Researcher: The target is the DUF3791 domain-containing protein from Bacteroides cellulosilyticus.

Target sequence: MDGRFFPHHFFIKPLISFIFVLLKGGINNMNLNYPIEDKVEFLIACVAEFAKAHSLNKKQAFNYIERYKGLDFIKKHYGVEHTFSFRDVVQHITDYCHRQGGALML

Starting minibinder sequence: PPRPSAEELFPIVLRMDYEVRRALAQGIVRVALDGLDEERVYESLRRRFARVDPEKRELALEFFRRVMEEYGPEVARELRRAA

Backbone model:
Amino acid sequence: MDGRFFPHHFFIKPLISFIFVLLKGGINNMNLNYPIEDKVEFLIACVAEFAKAHSLNKKQAFNYIERYKGLDFIKKHYGVEHTFSFRDVVQHITDYCHRQGGALML
Amino acid sequence: PPRPSAEELFPIVLRMDYEVRRALAQGIVRVALDGLDEERVYESLRRRFARVDPEKRELALEFFRRVMEEYGPEVARELRRAA
């Protein structure tokens, strides 16, 4: 008789609970461990690439992203988003802003 | 000789100091969610555990390795779902 009745999916719930309990406030607190300079550089690059993709100037892109919660998306998800290509990141921001009411689409 | 599984190490880790447990949770998220290099995170944890009892330090670090090896993709998926 196997003393363990837990295939990996049963262990995953206790493991996820361990992570959430110890990191209070969810996964977003992990983004606070990155240097602010790196986050600012990433944000500037995202705005520039978004502007290119949508044929906007940088001011127009920044104002649009801000209006439709895209800055919050970038800040909240920096840890994951900075590992993607800018093409993918711009797609993610576009999709998020669209769900927030923005008209731009790729 | 077989290495202990993440499941076997988990109850041992649960009895460790809060700072060790929190550092392990942070490391797992950095690799699974943030895509950081596992080896670099491992070395960072080893440095953070320099003042931890050596036997506990090695068990904590092995837990990190086994979690990433056995559950890395599933942890990433579940963390994204919950976020």

Modeller: Every structure and binding outcome here comes from prediction, not measurement.

Researcher: What happens with leucine in place of Glu8, in the binder's first helix, and serine in place of Gly35, in a loop?

Modeller: Predicted binding is essentially unchanged, so the starting design remains the baseline. The swaps remove a charge and a flexible glycine, but neither design has a reliable placement on the target from which to read contacts.

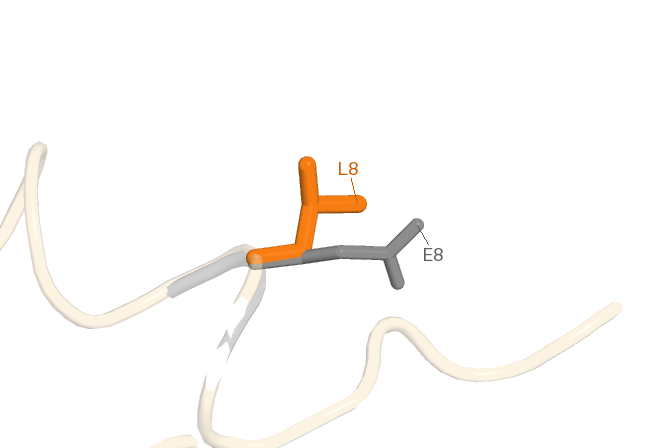
Leucine in place of binder Glu8, with the old side chain gray and the new one orange; target residues, blue in close-ups, are too distant to appear here. Each close-up shows one of several predicted models, with close polar atoms joined by dashes; the text counts only contacts that most of the models share.

Researcher: And arginine in place of Tyr71 with lysine in place of Glu74, both in binder helix 4?

Modeller: The pair is predicted to be tolerated, without real gain, and is not kept. The helix becomes more positive, yet where the binder sits remains uncertain.

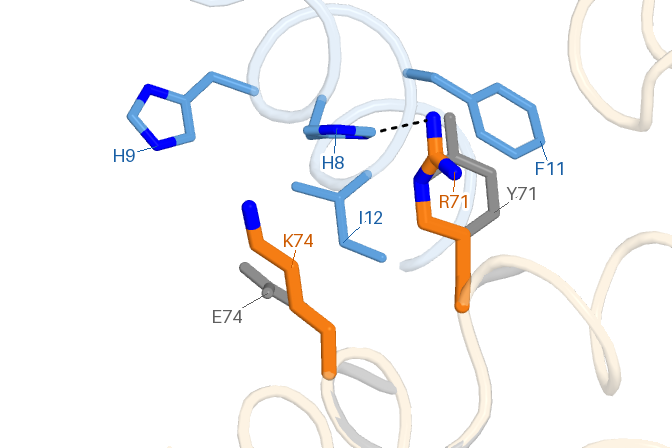
Arginine in place of binder Tyr71 and lysine in place of Glu74, with target His8, His9, Phe11 and Ile12.

Researcher: In binder helix 2, what about arginine in place of Ala25 and leucine in place of Val29?

Modeller: The calculation disfavors this mutant. Both side chains grow, so crowding is conceivable, but there is no trustworthy pose to confirm it.

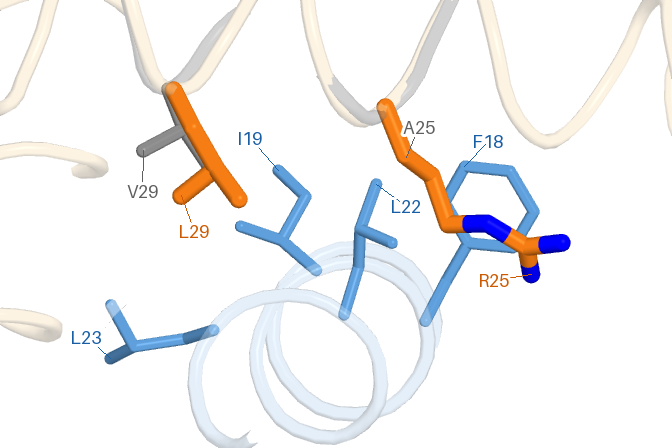
Arginine in place of binder Ala25 and leucine in place of Val29, with target Phe18, Ile19, Leu22 and Leu23.

Researcher: Suppose the binder has lysine in place of Ala25, plus threonine in place of Phe10 in helix 1.

Modeller: Predicted binding is reduced. A long, positive side chain may suit position 25 poorly, as arginine there also accompanies a loss. However, this mutant gives up an aromatic ring too, and its contacts are unresolved.

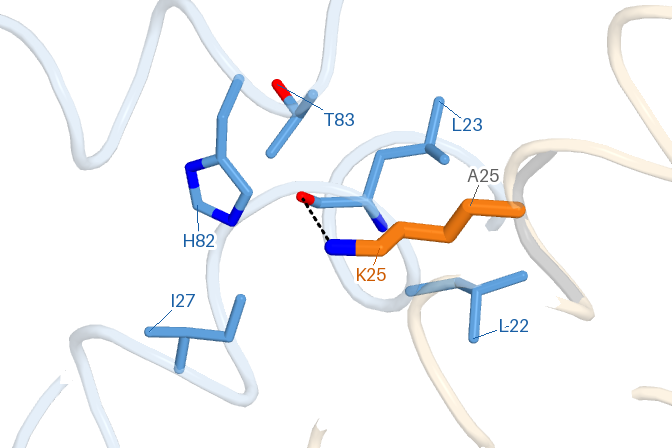
Lysine in place of binder Ala25, with target Leu22, Leu23, Ile27, His82 and Thr83.

Researcher: How about phenylalanine in place of Arg21 in binder helix 2, with tyrosine in place of Phe63 and alanine in place of Glu78 in helix 4?

Modeller: Together they are computed to be unfavorable. Two charges give way to nonpolar groups and a ring gains a hydroxyl, but without a dependable pose the cause stays open.

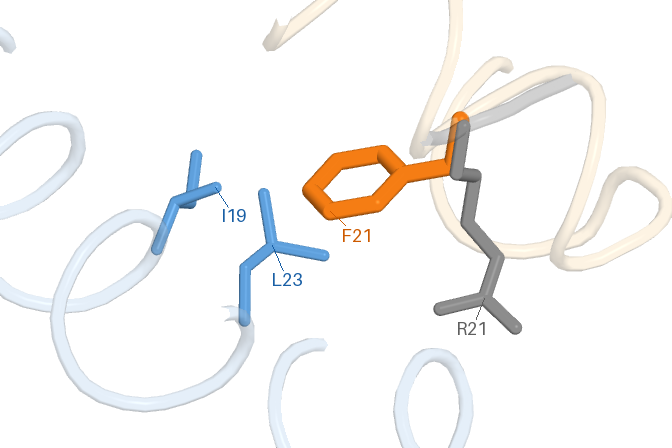
Phenylalanine in place of binder Arg21, with target Ile19 and Leu23.

Researcher: What of glutamine in place of Ser5 in a binder loop, aspartate in place of Leu33 in helix 2, and aspartate in place of Glu74?

Modeller: Predicted binding stays about level, and the baseline stands. Adding an acid at 33 and shortening the one at 74 leaves the docking as uncertain as before.

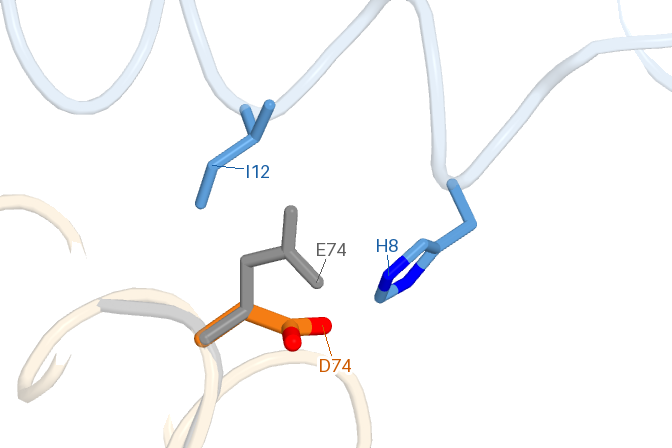
Aspartate in place of binder Glu74, with target His8 and Ile12.

Researcher: And a binder with tryptophan in place of Arg21 and lysine in place of Tyr71?

Modeller: That is predicted to destabilize the complex. Both mutants with an aromatic residue at 21 fare worse, hinting that arginine suits it better, though each carries other swaps and neither offers reliable contacts.

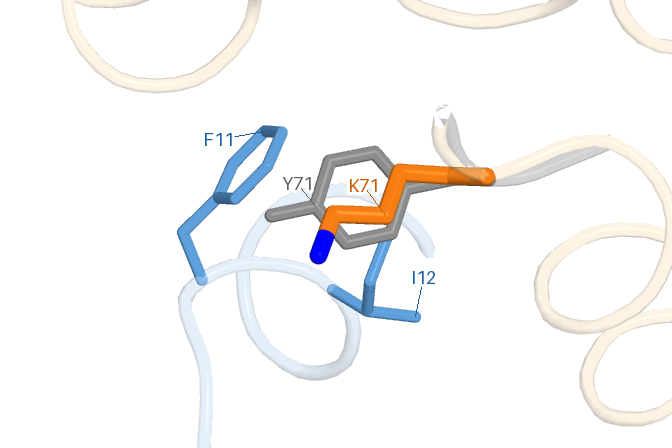
Lysine in place of binder Tyr71, with target Phe11 and Ile12.

Researcher: What comes of glutamine in place of Glu7 in binder helix 1, alanine in place of Leu33 and tyrosine in place of Glu74?

Modeller: The calculation is roughly indifferent, so the starting design is still the baseline. Removing two acids and trimming a leucine does not settle the binder onto the target.

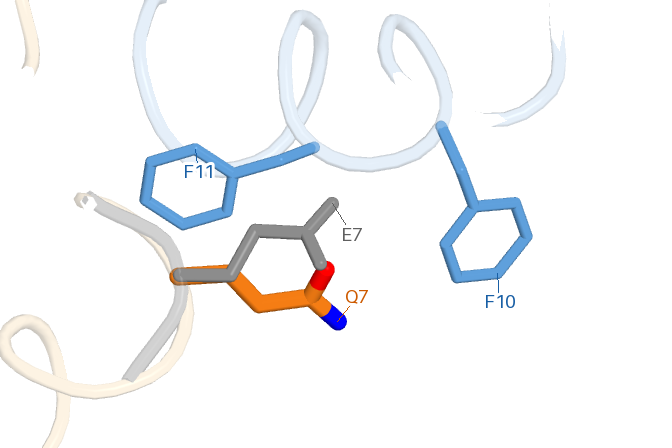
Glutamine in place of binder Glu7, with target Phe10 and Phe11.

Researcher: Consider lysine in place of binder Glu8, with tyrosine in place of Leu79 and valine in place of Ala82 in helix 4.

Modeller: Predicted binding is about unchanged, and the swaps are dropped. A reversed charge near one end of the chain and extra bulk near the other yield no clear binding mode.

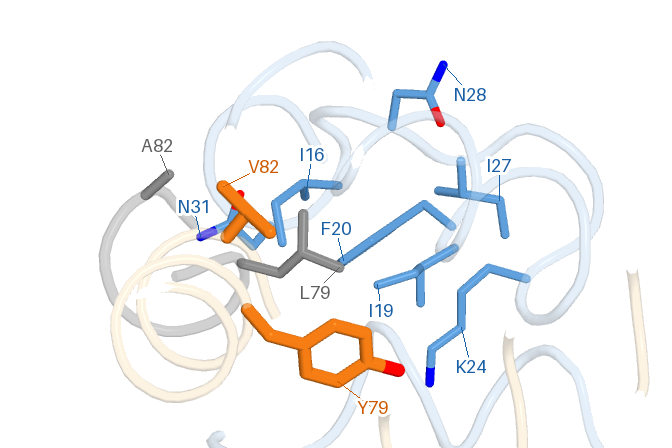
Tyrosine in place of binder Leu79 and valine in place of Ala82, with target residues including Ile16, Ile19, Phe20 and Ile27.

Researcher: What about histidine in place of Asp34 in binder helix 2, and glutamate in place of Leu36 in the following loop?

Modeller: Predicted binding is improved, and this mutant becomes the baseline. The binder now has a credible pose. Its His34 hydrogen-bonds to the backbone of target Ile27, while its Glu36 rests against target His82 and hydrogen-bonds to it. Histidine can donate a hydrogen bond where a charged aspartate cannot, which may help, but neither swap is tested alone.

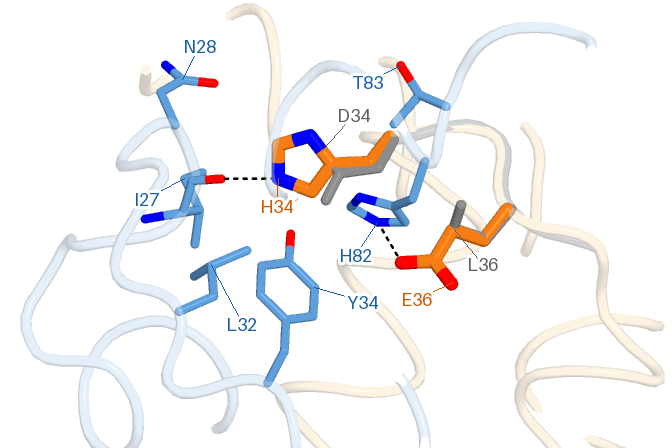
Histidine in place of binder Asp34 and glutamate in place of Leu36, with target residues including Ile27, Asn28 and His82.

Researcher: On that binder, what do phenylalanine in place of Glu7, tryptophan in place of Arg21 and glycine in place of Ala82 do?

Modeller: They are predicted to be damaging, and the pose becomes uncertain. In the baseline, binder Glu7 lies against target Phe11, binder Arg21 against target Phe18 and Leu22, and binder Ala82 against target Phe20. Charged residues can pack through their flexible carbon chains, which rigid rings may imitate poorly. Glycine also removes a contacting methyl group and tends to loosen helices.

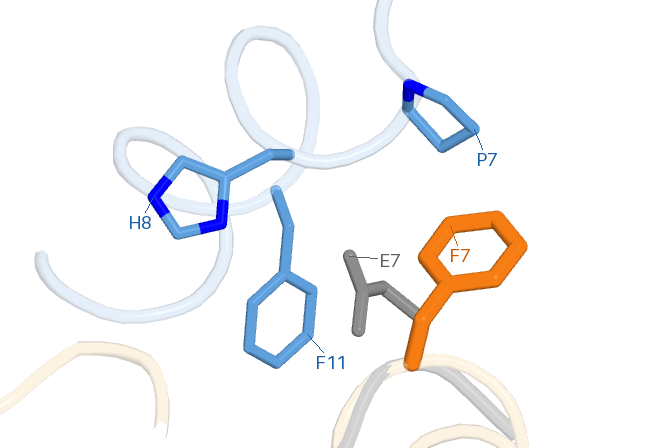
Phenylalanine in place of binder Glu7, with target Pro7, His8 and Phe11.

Researcher: And aspartate in place of binder Glu7, glutamine in place of Arg40 in helix 3, and isoleucine in place of Tyr71?

Modeller: Predicted binding is sharply reduced, with no reliable pose left. In the baseline, binder Glu7 meets target Phe11, and binder Arg40 only grazes target His82. Binder Tyr71 does more, packing against target His8, Phe11 and Ile12 and hydrogen-bonding to that histidine. Isoleucine has neither ring nor hydroxyl, making it a plausible but unproven cause.

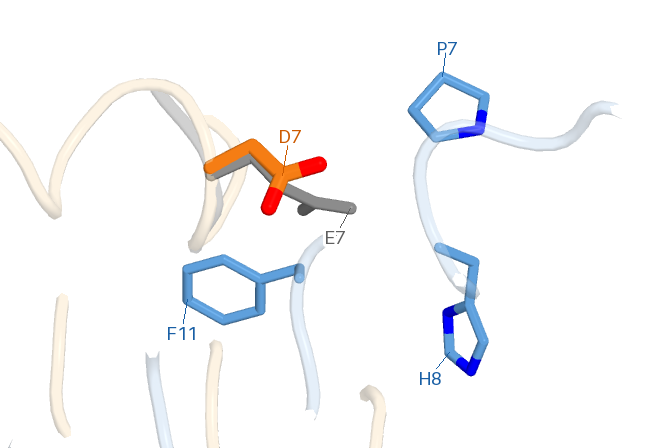
Aspartate in place of binder Glu7, with target Pro7, His8 and Phe11.

Researcher: How does the binder fare with phenylalanine in place of Leu33, tyrosine in place of Glu36 and tryptophan in place of Leu79?

Modeller: The calculation disfavors it and can no longer place it with confidence. Beforehand, both leucines touch target Ile27, binder Leu79 also meets target Ile16 and Phe20, and binder Glu36 bonds to target His82. Large aromatic rings may not fit where those slimmer side chains do.

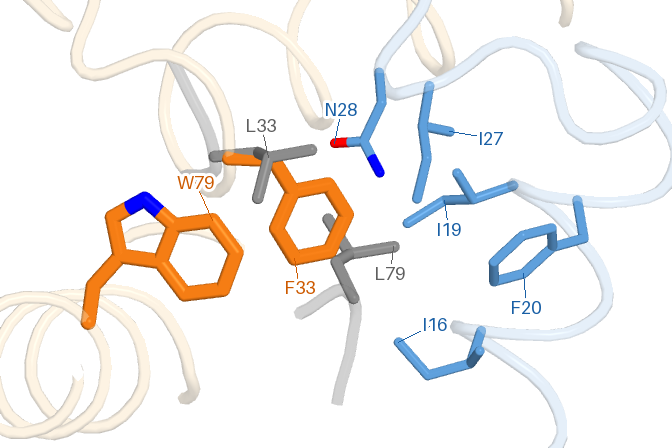
Tryptophan in place of binder Leu79 and phenylalanine in place of Leu33, with target Ile16, Ile19, Phe20, Ile27 and Asn28.

Researcher: Take glutamine in place of binder Glu7, isoleucine in place of Arg30 in helix 2, and aspartate in place of Glu36.

Modeller: These are predicted to be tolerated, with too little difference to replace the baseline. The pose shifts. Binder Gln7 keeps the contact with target Phe11 and adds target Phe6. Binder position 30 trades packing on target Tyr34 and a salt bridge to target Asp38 for packing on target Leu32. The binder's shorter Asp36 loses target His82 and merely brushes target Val80. Elsewhere, binder Tyr71 gains target Leu15, while binder Ala6 leaves target Phe11. The gains and losses seem to cancel.

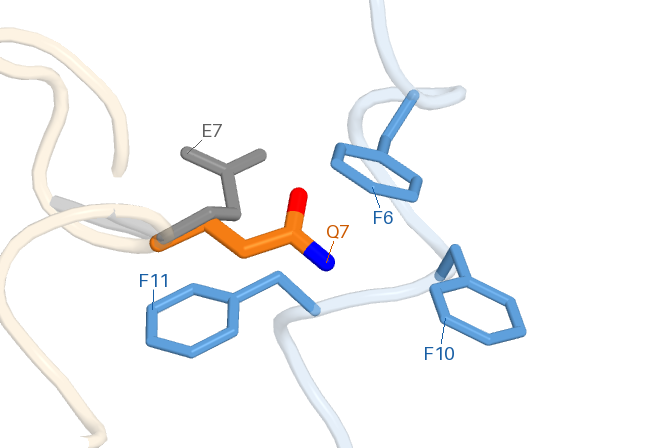
Glutamine in place of binder Glu7, with target Phe6, Phe10 and Phe11.

Researcher: What about aspartate in place of Ala6 in binder helix 1, alanine in place of Glu70 in helix 4, and serine in place of the terminal Ala83?

Modeller: This set is computed to be unfavorable, and the docking loses definition. In the baseline, binder Ala6 sits against target Phe11, whereas binder Glu70 and Ala83 only skim target His8 and Asn28, respectively. Putting a short acid beside a hydrophobic ring could be the costly part.

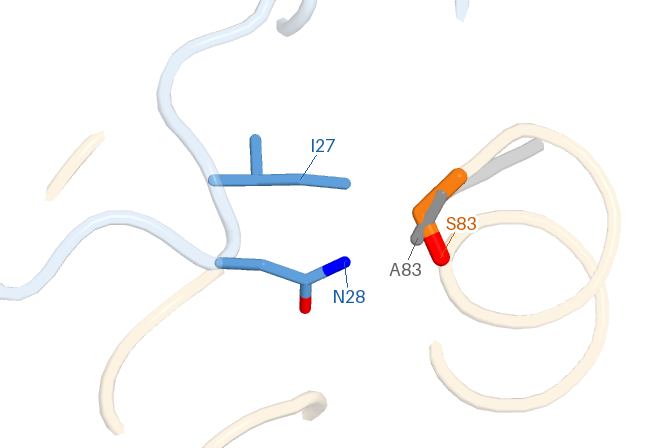
Serine in place of binder Ala83, with target Ile27 and Asn28.

Researcher: And a binder with leucine in place of Glu7, valine in place of Arg30 and glutamate in place of Tyr71?

Modeller: Those swaps are predicted to destabilize the complex, and no dependable pose emerges. They alter a contact with target Phe11, remove the arginine paired with target Asp38, and put a charge where tyrosine covers target Phe11 and Ile12. Since positions 7 and 30 accept other swaps, losing Tyr71 looks the likelier cause. Its one neutral replacement, arginine, comes in a design with no defined interface to lose.

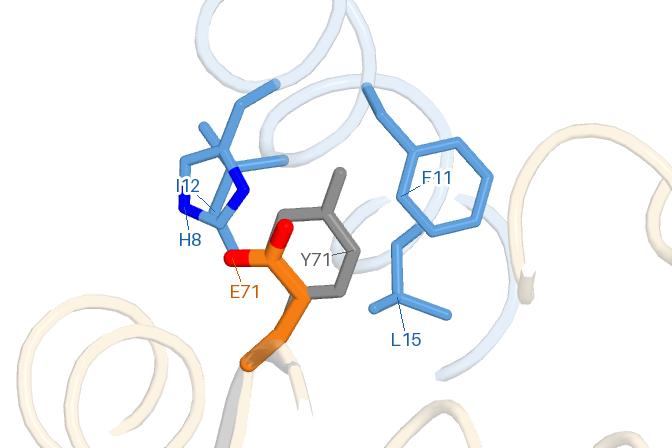
Glutamate in place of binder Tyr71, with target His8, Phe11, Ile12 and Leu15.

Researcher: What follows from leucine in place of each of binder Arg30, Glu36 and, in helix 4, Val75?

Modeller: Predicted binding is greatly improved, making this the baseline. The pose shifts. Binder position 30 leaves target Tyr34 and Asp38 to pack against target Phe73 and His92. Binder position 36, restored to its original leucine, leaves target His82 for target His92, Asp95 and Tyr96. Where binder Val75 touches only target Leu15, the longer leucine also reaches target Ile12 and Ile16.

Binder Arg22 moves from target Leu23 to target Leu22 and Val80, and hydrogen-bonds to the backbone of target Gly79. Binder Ala6 and Ala25 lose target Phe11 and Ile19, respectively. Leucine plausibly suits these aromatic and aliphatic surfaces because it covers them without burying a charge, but the credit belongs to the set.

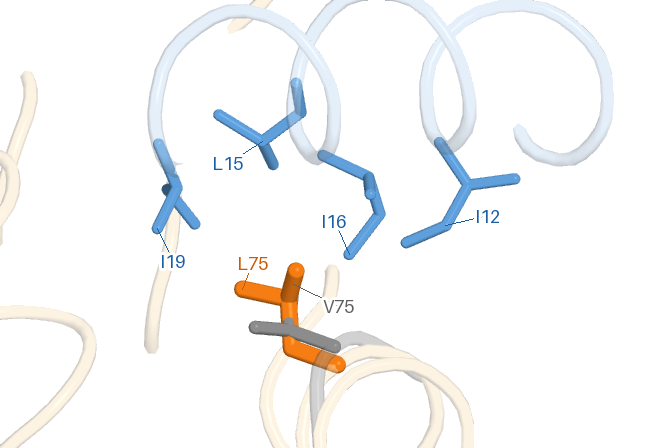
Leucine in place of binder Val75, with target Ile12, Leu15, Ile16 and Ile19.

Researcher: How about proline in place of Val41 in binder helix 3, and isoleucine in place of Val67 in helix 4?

Modeller: The calculation strongly disfavors the pair. Binder Ile67 retains valine's contact with target Leu15 and adds target Phe11, while neither residue at 41 has a lasting target contact, so local contacts do not explain the loss. Farther away, binder Leu30 gains target Val80 and Phe84, and binder Arg22 returns to target Leu23, giving up target Leu22, Gly79 and Val80. Proline lacks the backbone hydrogen that helices bond through and may distort helix 3, though its effect is not isolated.

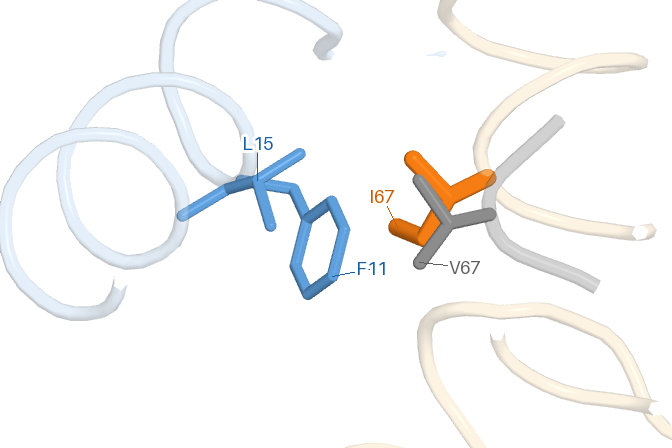
Isoleucine in place of binder Val67, with target Phe11 and Leu15.

Researcher: Which design is best overall?

Modeller: The one with leucine in place of Arg30, histidine in place of Asp34 and leucine in place of Val75. Its predicted binding is greatly improved over the start, and its interface is modelled with confidence.

Final sequence: PPRPSAEELFPIVLRMDYEVRRALAQGIVLVALHGLDEERVYESLRRRFARVDPEKRELALEFFRRVMEEYGPELARELRRAA

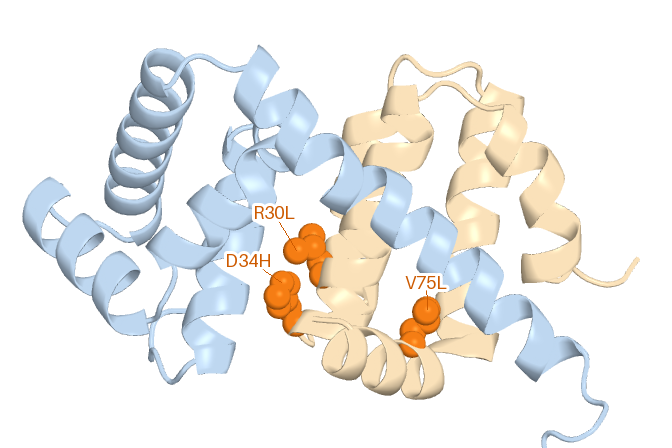
The whole final complex, with the target pale blue, the binder pale orange and side chains that differ from the start as orange spheres.

Researcher: So what does this target want from a binder?

Modeller: The predictions favor hydrophobic cover along the target helix from Phe11 to Leu23. Binder Phe10, Val13, Leu14 and Phe63 gather around target Phe18, and the binder's compact Ala25 and Val29 meet target Leu23. In helix 4, the aromatic Tyr71 and aliphatic Val67, Leu75 and Leu79 together cover target Phe11, Ile12, Leu15, Ile16 and Phe20.

At a second patch, around target Phe73, His92 and Tyr96, they favor leucines at binder positions 30 and 36, with histidine at 34. That histidine now packs against target Phe73 and Tyr96 and hydrogen-bonds to target His77. Polar partners complete the patch: binder Gln26 bonds to target His77 and Glu81, binder Ser44 to target Asp88 and His92, and binder Arg40 and Arg47 form salt bridges with target Asp95 and Asp88, respectively.

The calculations disfavor mutants that replace binder Tyr71 once it is engaged, or that put aromatic rings at 21 or across 33, 36 and 79, long positive side chains at 25, an acid at 6, or proline or glycine at helical positions 41 and 82, respectively. Every mutant combines swaps, so each preference at a single position remains an inference.